Designing an antibody Fv against a (2Fe-2S)-binding protein from Aminiphilus

Target, the Aminiphilus (2Fe-2S)-binding protein or one domain of it: MEHNRDDEGEEHMDWEKASQQTVVCAATGTTKRDVVRAIAQGAETVADVAAATGACGECCAENLQGILDVYLTALRVMRSGCG

Starting binder, with heavy (H:) and light (L:) chains each numbered sequentially: VH: QVQLQQSGPGLVKPSGTLSLTCAVSGASSNRWYILSWVRQSPGRGLEWIGGINSNGHIHYSPSLKSRVTMSVDQPKNQFSLHLTSVTAADTAVYYCARMSISSTYWGQGTLVTVSS VL: DIQLTQSPSSLSVSVGDRVTITCRASQAIYQLLAWYQQKPGKAPKLLLYAGDILTSGVPSRFSGSGSGTDFTLTISSLQPEDFATYYCQHLFSQVFFGGGTKVEIK

Backbone model:
């Protein structure tokens, strides 16, 4: 079952390459672009993304977290330092 | 909204130190930013000099790092650029900026001329 | 260090033309690419961020595309106010700018 390959965590590369128009929360129609915009504006958690986009934080949490994981790595480098 | 106001002399003698200050006012929802200095020689492209991230960590352009220092004065909400041992090649318009992924706010620009 | 290579370095075009400017990163940058417009004597203005997201107030004739290392800015029908120099930028622990593309009247 291909969903068991999801446990390999490699799906973060899939989110990097996914189209910005990809629907990532079917319940609300939220797209990857909506999530990336929220992250670019400061969202760091699924709850932050849900608040900013209207996405369903419970039923779409896996996809939202997957996108967050890809982009939070980049944000950590931007924030690097003793802070 | 964020506003940046630059101050500092526009004429510097060769071998001297270029010193500029940028005062930041206003509020932004973006917590992740870099307070940057960028310069542009006449007819040329944009050159990033260095920046102070929102956690206080400082990065300098490798090409300038031996001559540049930056600092922040948190009580005054200001950050400064010092570029030492200047030559005519350092003549440029200097901009301060508050940069994030989704927004950038620029100072008004200061033409600094290196001349006797 | 990441290098951003813009092409072309200049364009001579007419009002109404479709304009395409490219930016290539020396390594993958996670769609964290911005486009700036700069007119003579003024600070640059952020047009797009994260590859294809328009900044508030930017006309819809501006669009972006690309991911990984290859990115494109498109102006679908050039207007008189669009004659300017355009820069790509990647914001990371350091800031990287492309060399710029001057779009000027034919």

All structures and outcomes here are computational predictions about the interface, not measurements.

1. How does L:Tyr49Gly alter the way the binder recognises the target? Result: Predicted recognition worsens. This framework tyrosine rests against target Ala40, and glycine has no side chain to take its place. H:Ser102 also lets go of target Ala40, and H:Trp32 loses its hydrogen bond to target Glu44, so the ring may help seat both chains. The starting design remains the template, the best design so far.

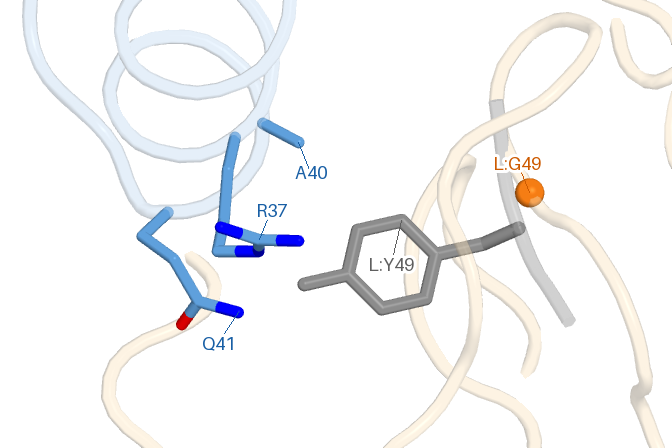
L:Tyr49Gly, with the old side chain gray, the new residue orange, and target Arg37, Ala40 and Gln41 blue. Dashes in these pictures mark polar contacts in a single prediction; the text counts only contacts that most of the models share.

2. Quick sanity check on L:Tyr49Phe: gain, loss, or wash? Result: A predicted loss, so tyrosine stays. Phenylalanine keeps the ring against target Ala40 and lacks only the hydroxyl. That group seems to matter, though the contacts do not show why.

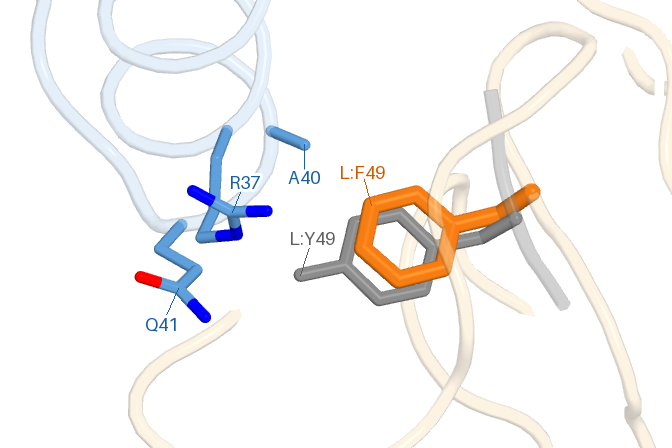
L:Tyr49Phe with target Arg37, Ala40 and Gln41.

3. What do H:His57Asn and H:Ile101Met together do to affinity for the target? Result: They raise predicted affinity, and both enter the template. In CDR-H2, histidine lies against target Ser80, whereas asparagine hydrogen-bonds to its backbone and touches target Gly81. In CDR-H3, methionine keeps isoleucine's contacts with target Ala40 and Leu75 and adds target Tyr71, plausibly because a longer, flexible chain reaches further across this nonpolar patch. H:Trp32 loses its hydrogen bond to target Glu44. Neither swap can be credited alone.

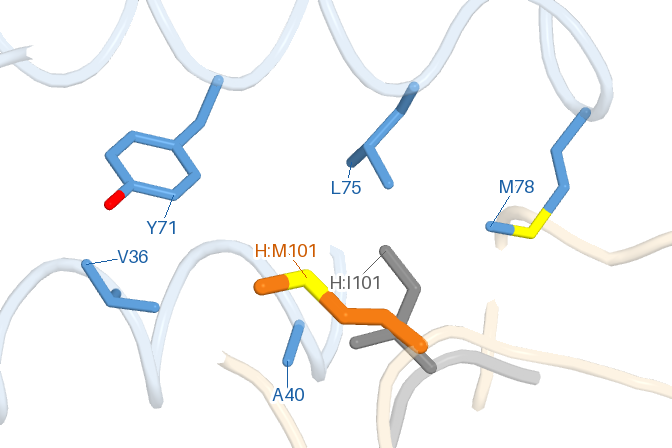
H:Ile101Met with target Val36, Ala40, Tyr71, Leu75 and Met78.

4. How does H:Asn30Phe alter recognition of the target? Result: Predicted recognition is about the same, and the template stands. The CDR-H1 asparagine only grazes target Ala40 and Gln41, while phenylalanine settles against both. Covering more of this surface apparently brings little net benefit.

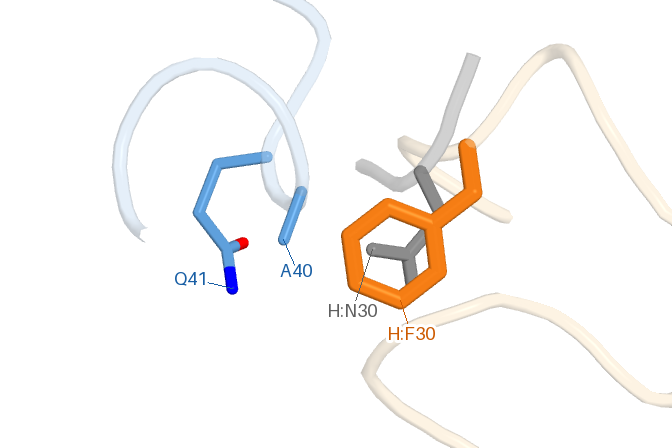
H:Asn30Phe with target Ala40 and Gln41.

5. Is H:Asn57Ser a gain, a loss, or a wash? Result: A predicted loss, so asparagine stays. Serine keeps neither the hydrogen bond to the target Ser80 backbone nor the contact with target Gly81, probably because it is too short. H:Asn55 also loses its bond to the target Arg79 backbone, although L:Asp52 gains packing against target Arg33.

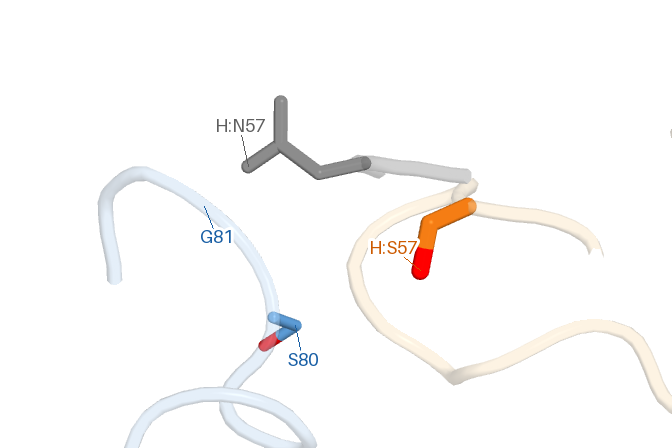
H:Asn57Ser with target Ser80 and Gly81.

6. What does H:Asn55Tyr do to affinity? Result: It leaves predicted affinity about unchanged and is not kept. This CDR-H2 position trades a hydrogen bond to the target Arg79 backbone for packing against the same residue, and H:Trp32 picks up target Gly42. The exchanged interactions may be of similar worth.

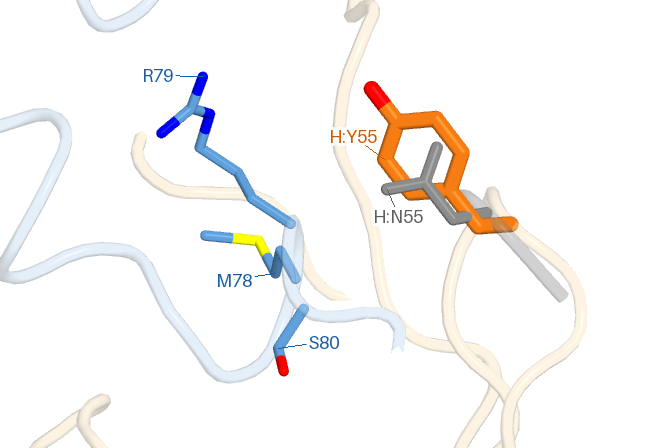
H:Asn55Tyr with target Met78, Arg79 and Ser80.

7. How does H:Tyr33Ile alter the way the binder recognises the target? Result: Modelled recognition is essentially unchanged, and the template keeps tyrosine. This CDR-H1 residue only brushes target Met78, and isoleucine makes no lasting contact, so there seems to be little to lose.

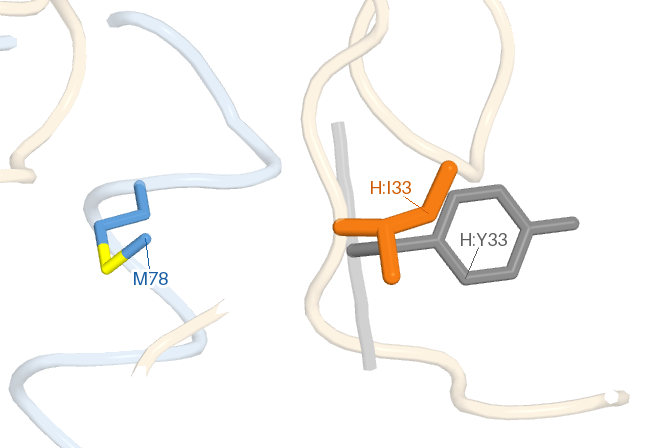
H:Tyr33Ile with target Met78.

8. Quick check on H:Ser102Asp: gain, loss, or wash? Result: A predicted loss, and the swap is dropped. The CDR-H3 serine skims target Ala40, while aspartate sits against it. H:His59 and L:Gln31 also gain hydrogen bonds to the backbones of target Gly81 and Glu16, respectively. These additions do not explain the loss, but one possible cost is stripping water from a carboxylate beside a nonpolar alanine.

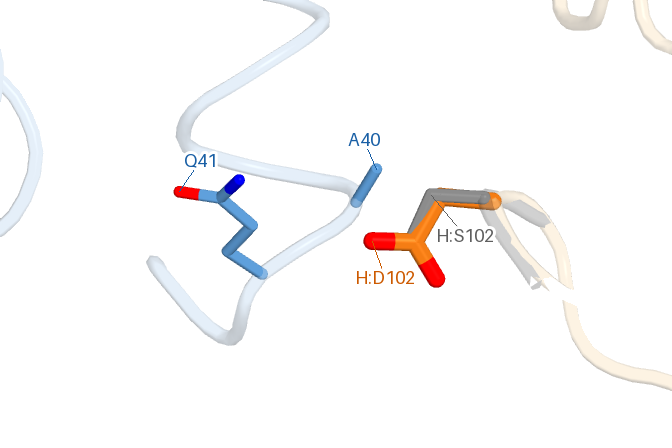
H:Ser102Asp with target Ala40 and Gln41.

9. What does L:Tyr49Gly do to affinity in the template carrying H:Asn57 and H:Met101? Result: It lowers predicted affinity sharply, so tyrosine stays. With the ring against target Ala40 removed, the binder cannot be placed reliably on the target, and its new contacts are unknown. This fits the idea that the tyrosine helps seat the binder.

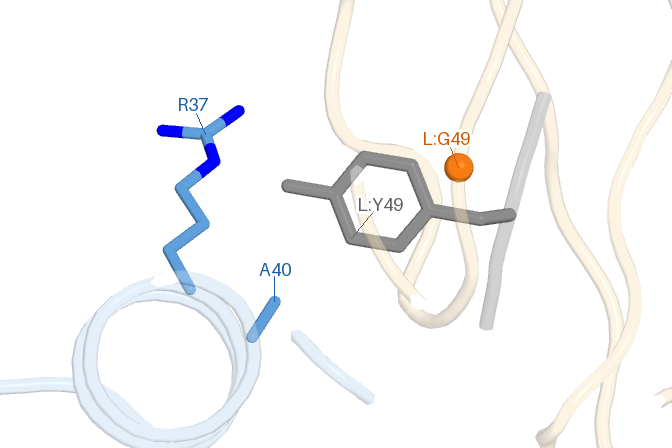
L:Tyr49Gly with target Arg37 and Ala40.

10. How does L:Gln31Asp alter recognition? Result: Predicted recognition worsens greatly, and the template stands. The CDR-L1 glutamine hydrogen-bonds to target Lys32 and the backbone of target Ala18. Aspartate instead bonds to and lies against target Tyr71, while H:Met101 loses target Leu75. Being shorter and unable to donate hydrogen bonds, the carboxylate probably cannot stand in for the amide.

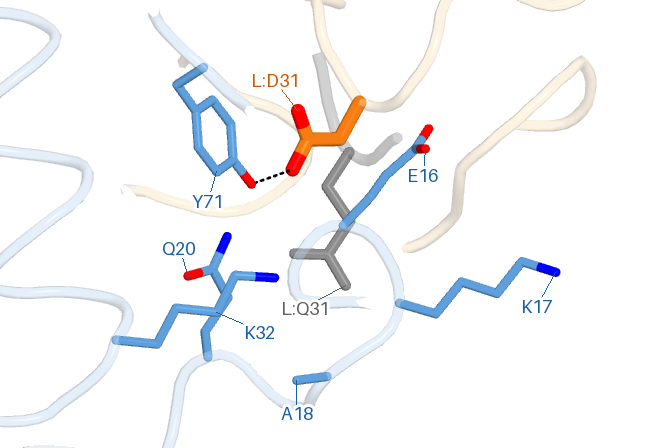
L:Gln31Asp with target Glu16, Lys17, Ala18, Gln20, Lys32 and Tyr71.

11. Is H:Asn55Gly a gain, a loss, or a wash? Result: A predicted wash, so asparagine stays. The hydrogen bond to the target Arg79 backbone disappears, and glycine holds no contact in its place. Together with the tyrosine swap here, this suggests that the bond contributes little.

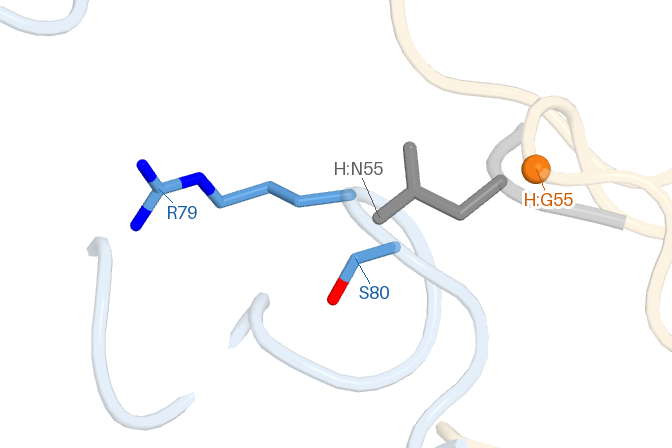
H:Asn55Gly with target Arg79 and Ser80.

12. What does L:Asp52Ala do to affinity for the target? Result: It raises predicted affinity and joins the template. The CDR-L2 aspartate forms a salt bridge with target Arg33 and both touches and hydrogen-bonds to target Gln20, which alanine hardly reaches. Elsewhere, H:Asn53 and H:Asn55 come to rest on target Ser80, the H:Asn55 bond to target Arg79 becomes backbone to backbone, and L:Tyr49 loses contact with target Ala40. Perhaps aspartate's bonds do not repay the cost of desolvating it, or a smaller residue lets the binder settle better.

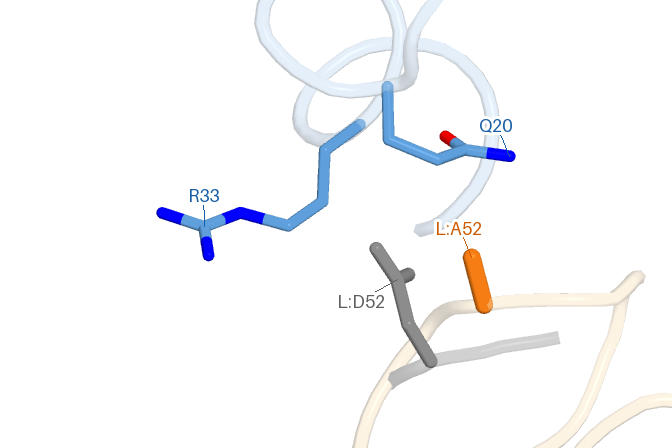
L:Asp52Ala with target Gln20 and Arg33.

13. How does H:Asn30Ser alter the way the binder recognises the target? Result: Predicted recognition improves, and serine enters the template. Both residues merely graze target Ala40, so local contacts do not explain the gain. On the other chain, L:Tyr30 now meets target Lys17 and L:Gln31 hydrogen-bonds to target Glu16, which may reflect a small shift of the whole binder.

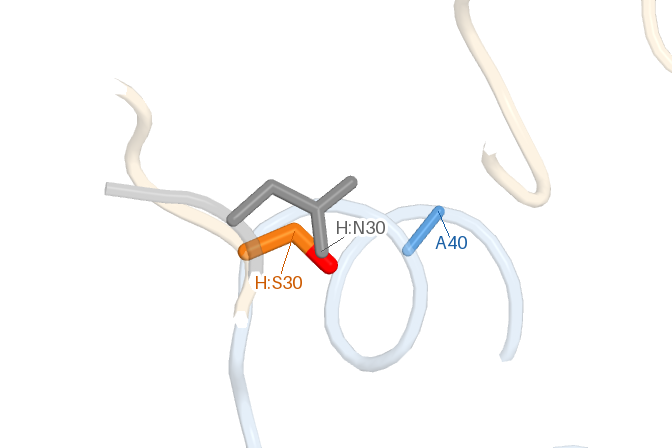
H:Asn30Ser with target Ala40.

14. Quick check on L:Leu91Ala with L:Phe92Asp: gain, loss, or wash? Result: A large predicted loss, and neither is kept. In CDR-L3, leucine covers target Met78, and phenylalanine covers target Val77 and Gly83. Alanine falls out of contact, and aspartate only brushes target Val77 and Met78. H:Trp32, H:Asn53 and H:Ser54 lose contacts with target Glu44, Ser80 and Arg79, respectively, though H:Asn55 gains a bond to the target Arg79 backbone and L:Gln31 engages target Glu16 further. Lost hydrophobic packing is the likely cause, but the blame cannot be divided between the swaps.

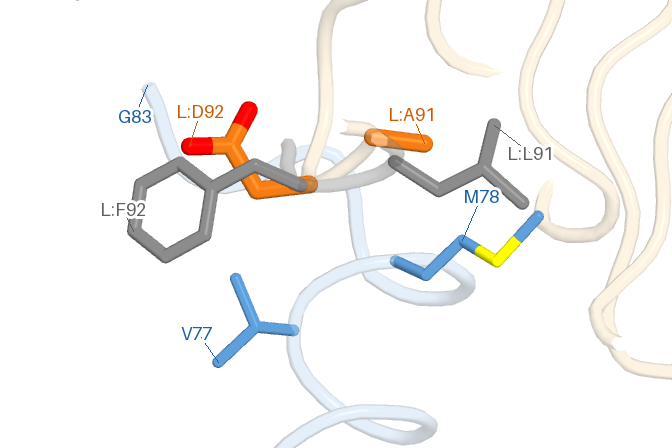
L:Leu91Ala and L:Phe92Asp with target Val77, Met78 and Gly83.

15. What does L:Ala52Leu do to affinity? Result: It lowers predicted affinity, so alanine stays. Leucine presses against target Gln20, which alanine only skims, but the L:Ala50 backbone loses its hydrogen bond to that residue and L:Gln31 loses its bond to target Glu16. Since alanine outdoes both aspartate and leucine, small size seems to suit this position.

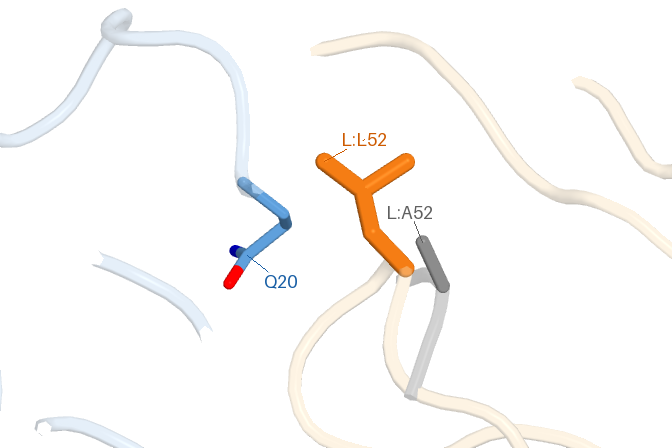
L:Ala52Leu with target Gln20.

The best design carries H:Asn30Ser, H:His57Asn, H:Ile101Met and L:Asp52Ala. It is predicted to be far better than the start, with a confidently modelled interface.

Final sequence: VH: QVQLQQSGPGLVKPSGTLSLTCAVSGASSSRWYILSWVRQSPGRGLEWIGGINSNGNIHYSPSLKSRVTMSVDQPKNQFSLHLTSVTAADTAVYYCARMSMSSTYWGQGTLVTVSS VL: DIQLTQSPSSLSVSVGDRVTITCRASQAIYQLLAWYQQKPGKAPKLLLYAGAILTSGVPSRFSGSGSGTDFTLTISSLQPEDFATYYCQHLFSQVFFGGGTKVEIK

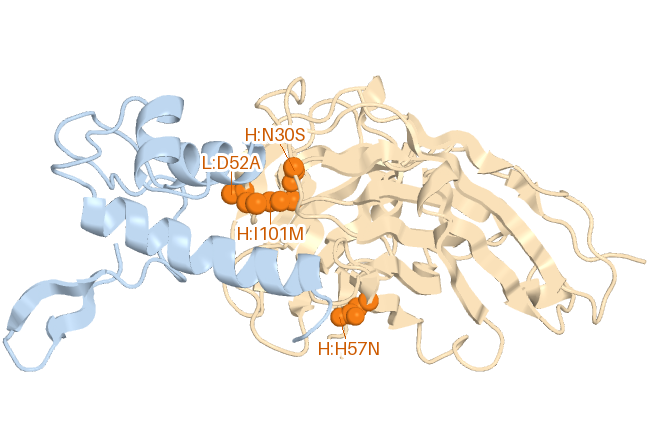
The final complex, with the target pale blue, the binder pale orange and the side chains that differ from the start as orange spheres.

What does this target want from a binder? The predictions favor nonpolar side chains against its helical surface: L:Leu91 and L:Phe92 on target Met78 and Val77, and H:Met101 on target Ala40, Tyr71 and Leu75, though these are tested only in paired swaps. They also favor L:Tyr49, hydroxyl included, beside target Ala40. Neutral amides suit the polar sites, with H:Asn57 bonding to the target Ser80 backbone and L:Gln31 to target Glu16. Small residues do best at H:Ser30 and L:Ala52, while H:Tyr33 and H:Asn55 tolerate the swaps tried.

The predictions disfavor aspartate at L:31, L:52 and H:102, leucine at L:52, serine at H:57, glycine or phenylalanine at L:49, and giving up the hydrophobic CDR-L3 pair. An extra contact, even a salt bridge, does not by itself mean better predicted binding.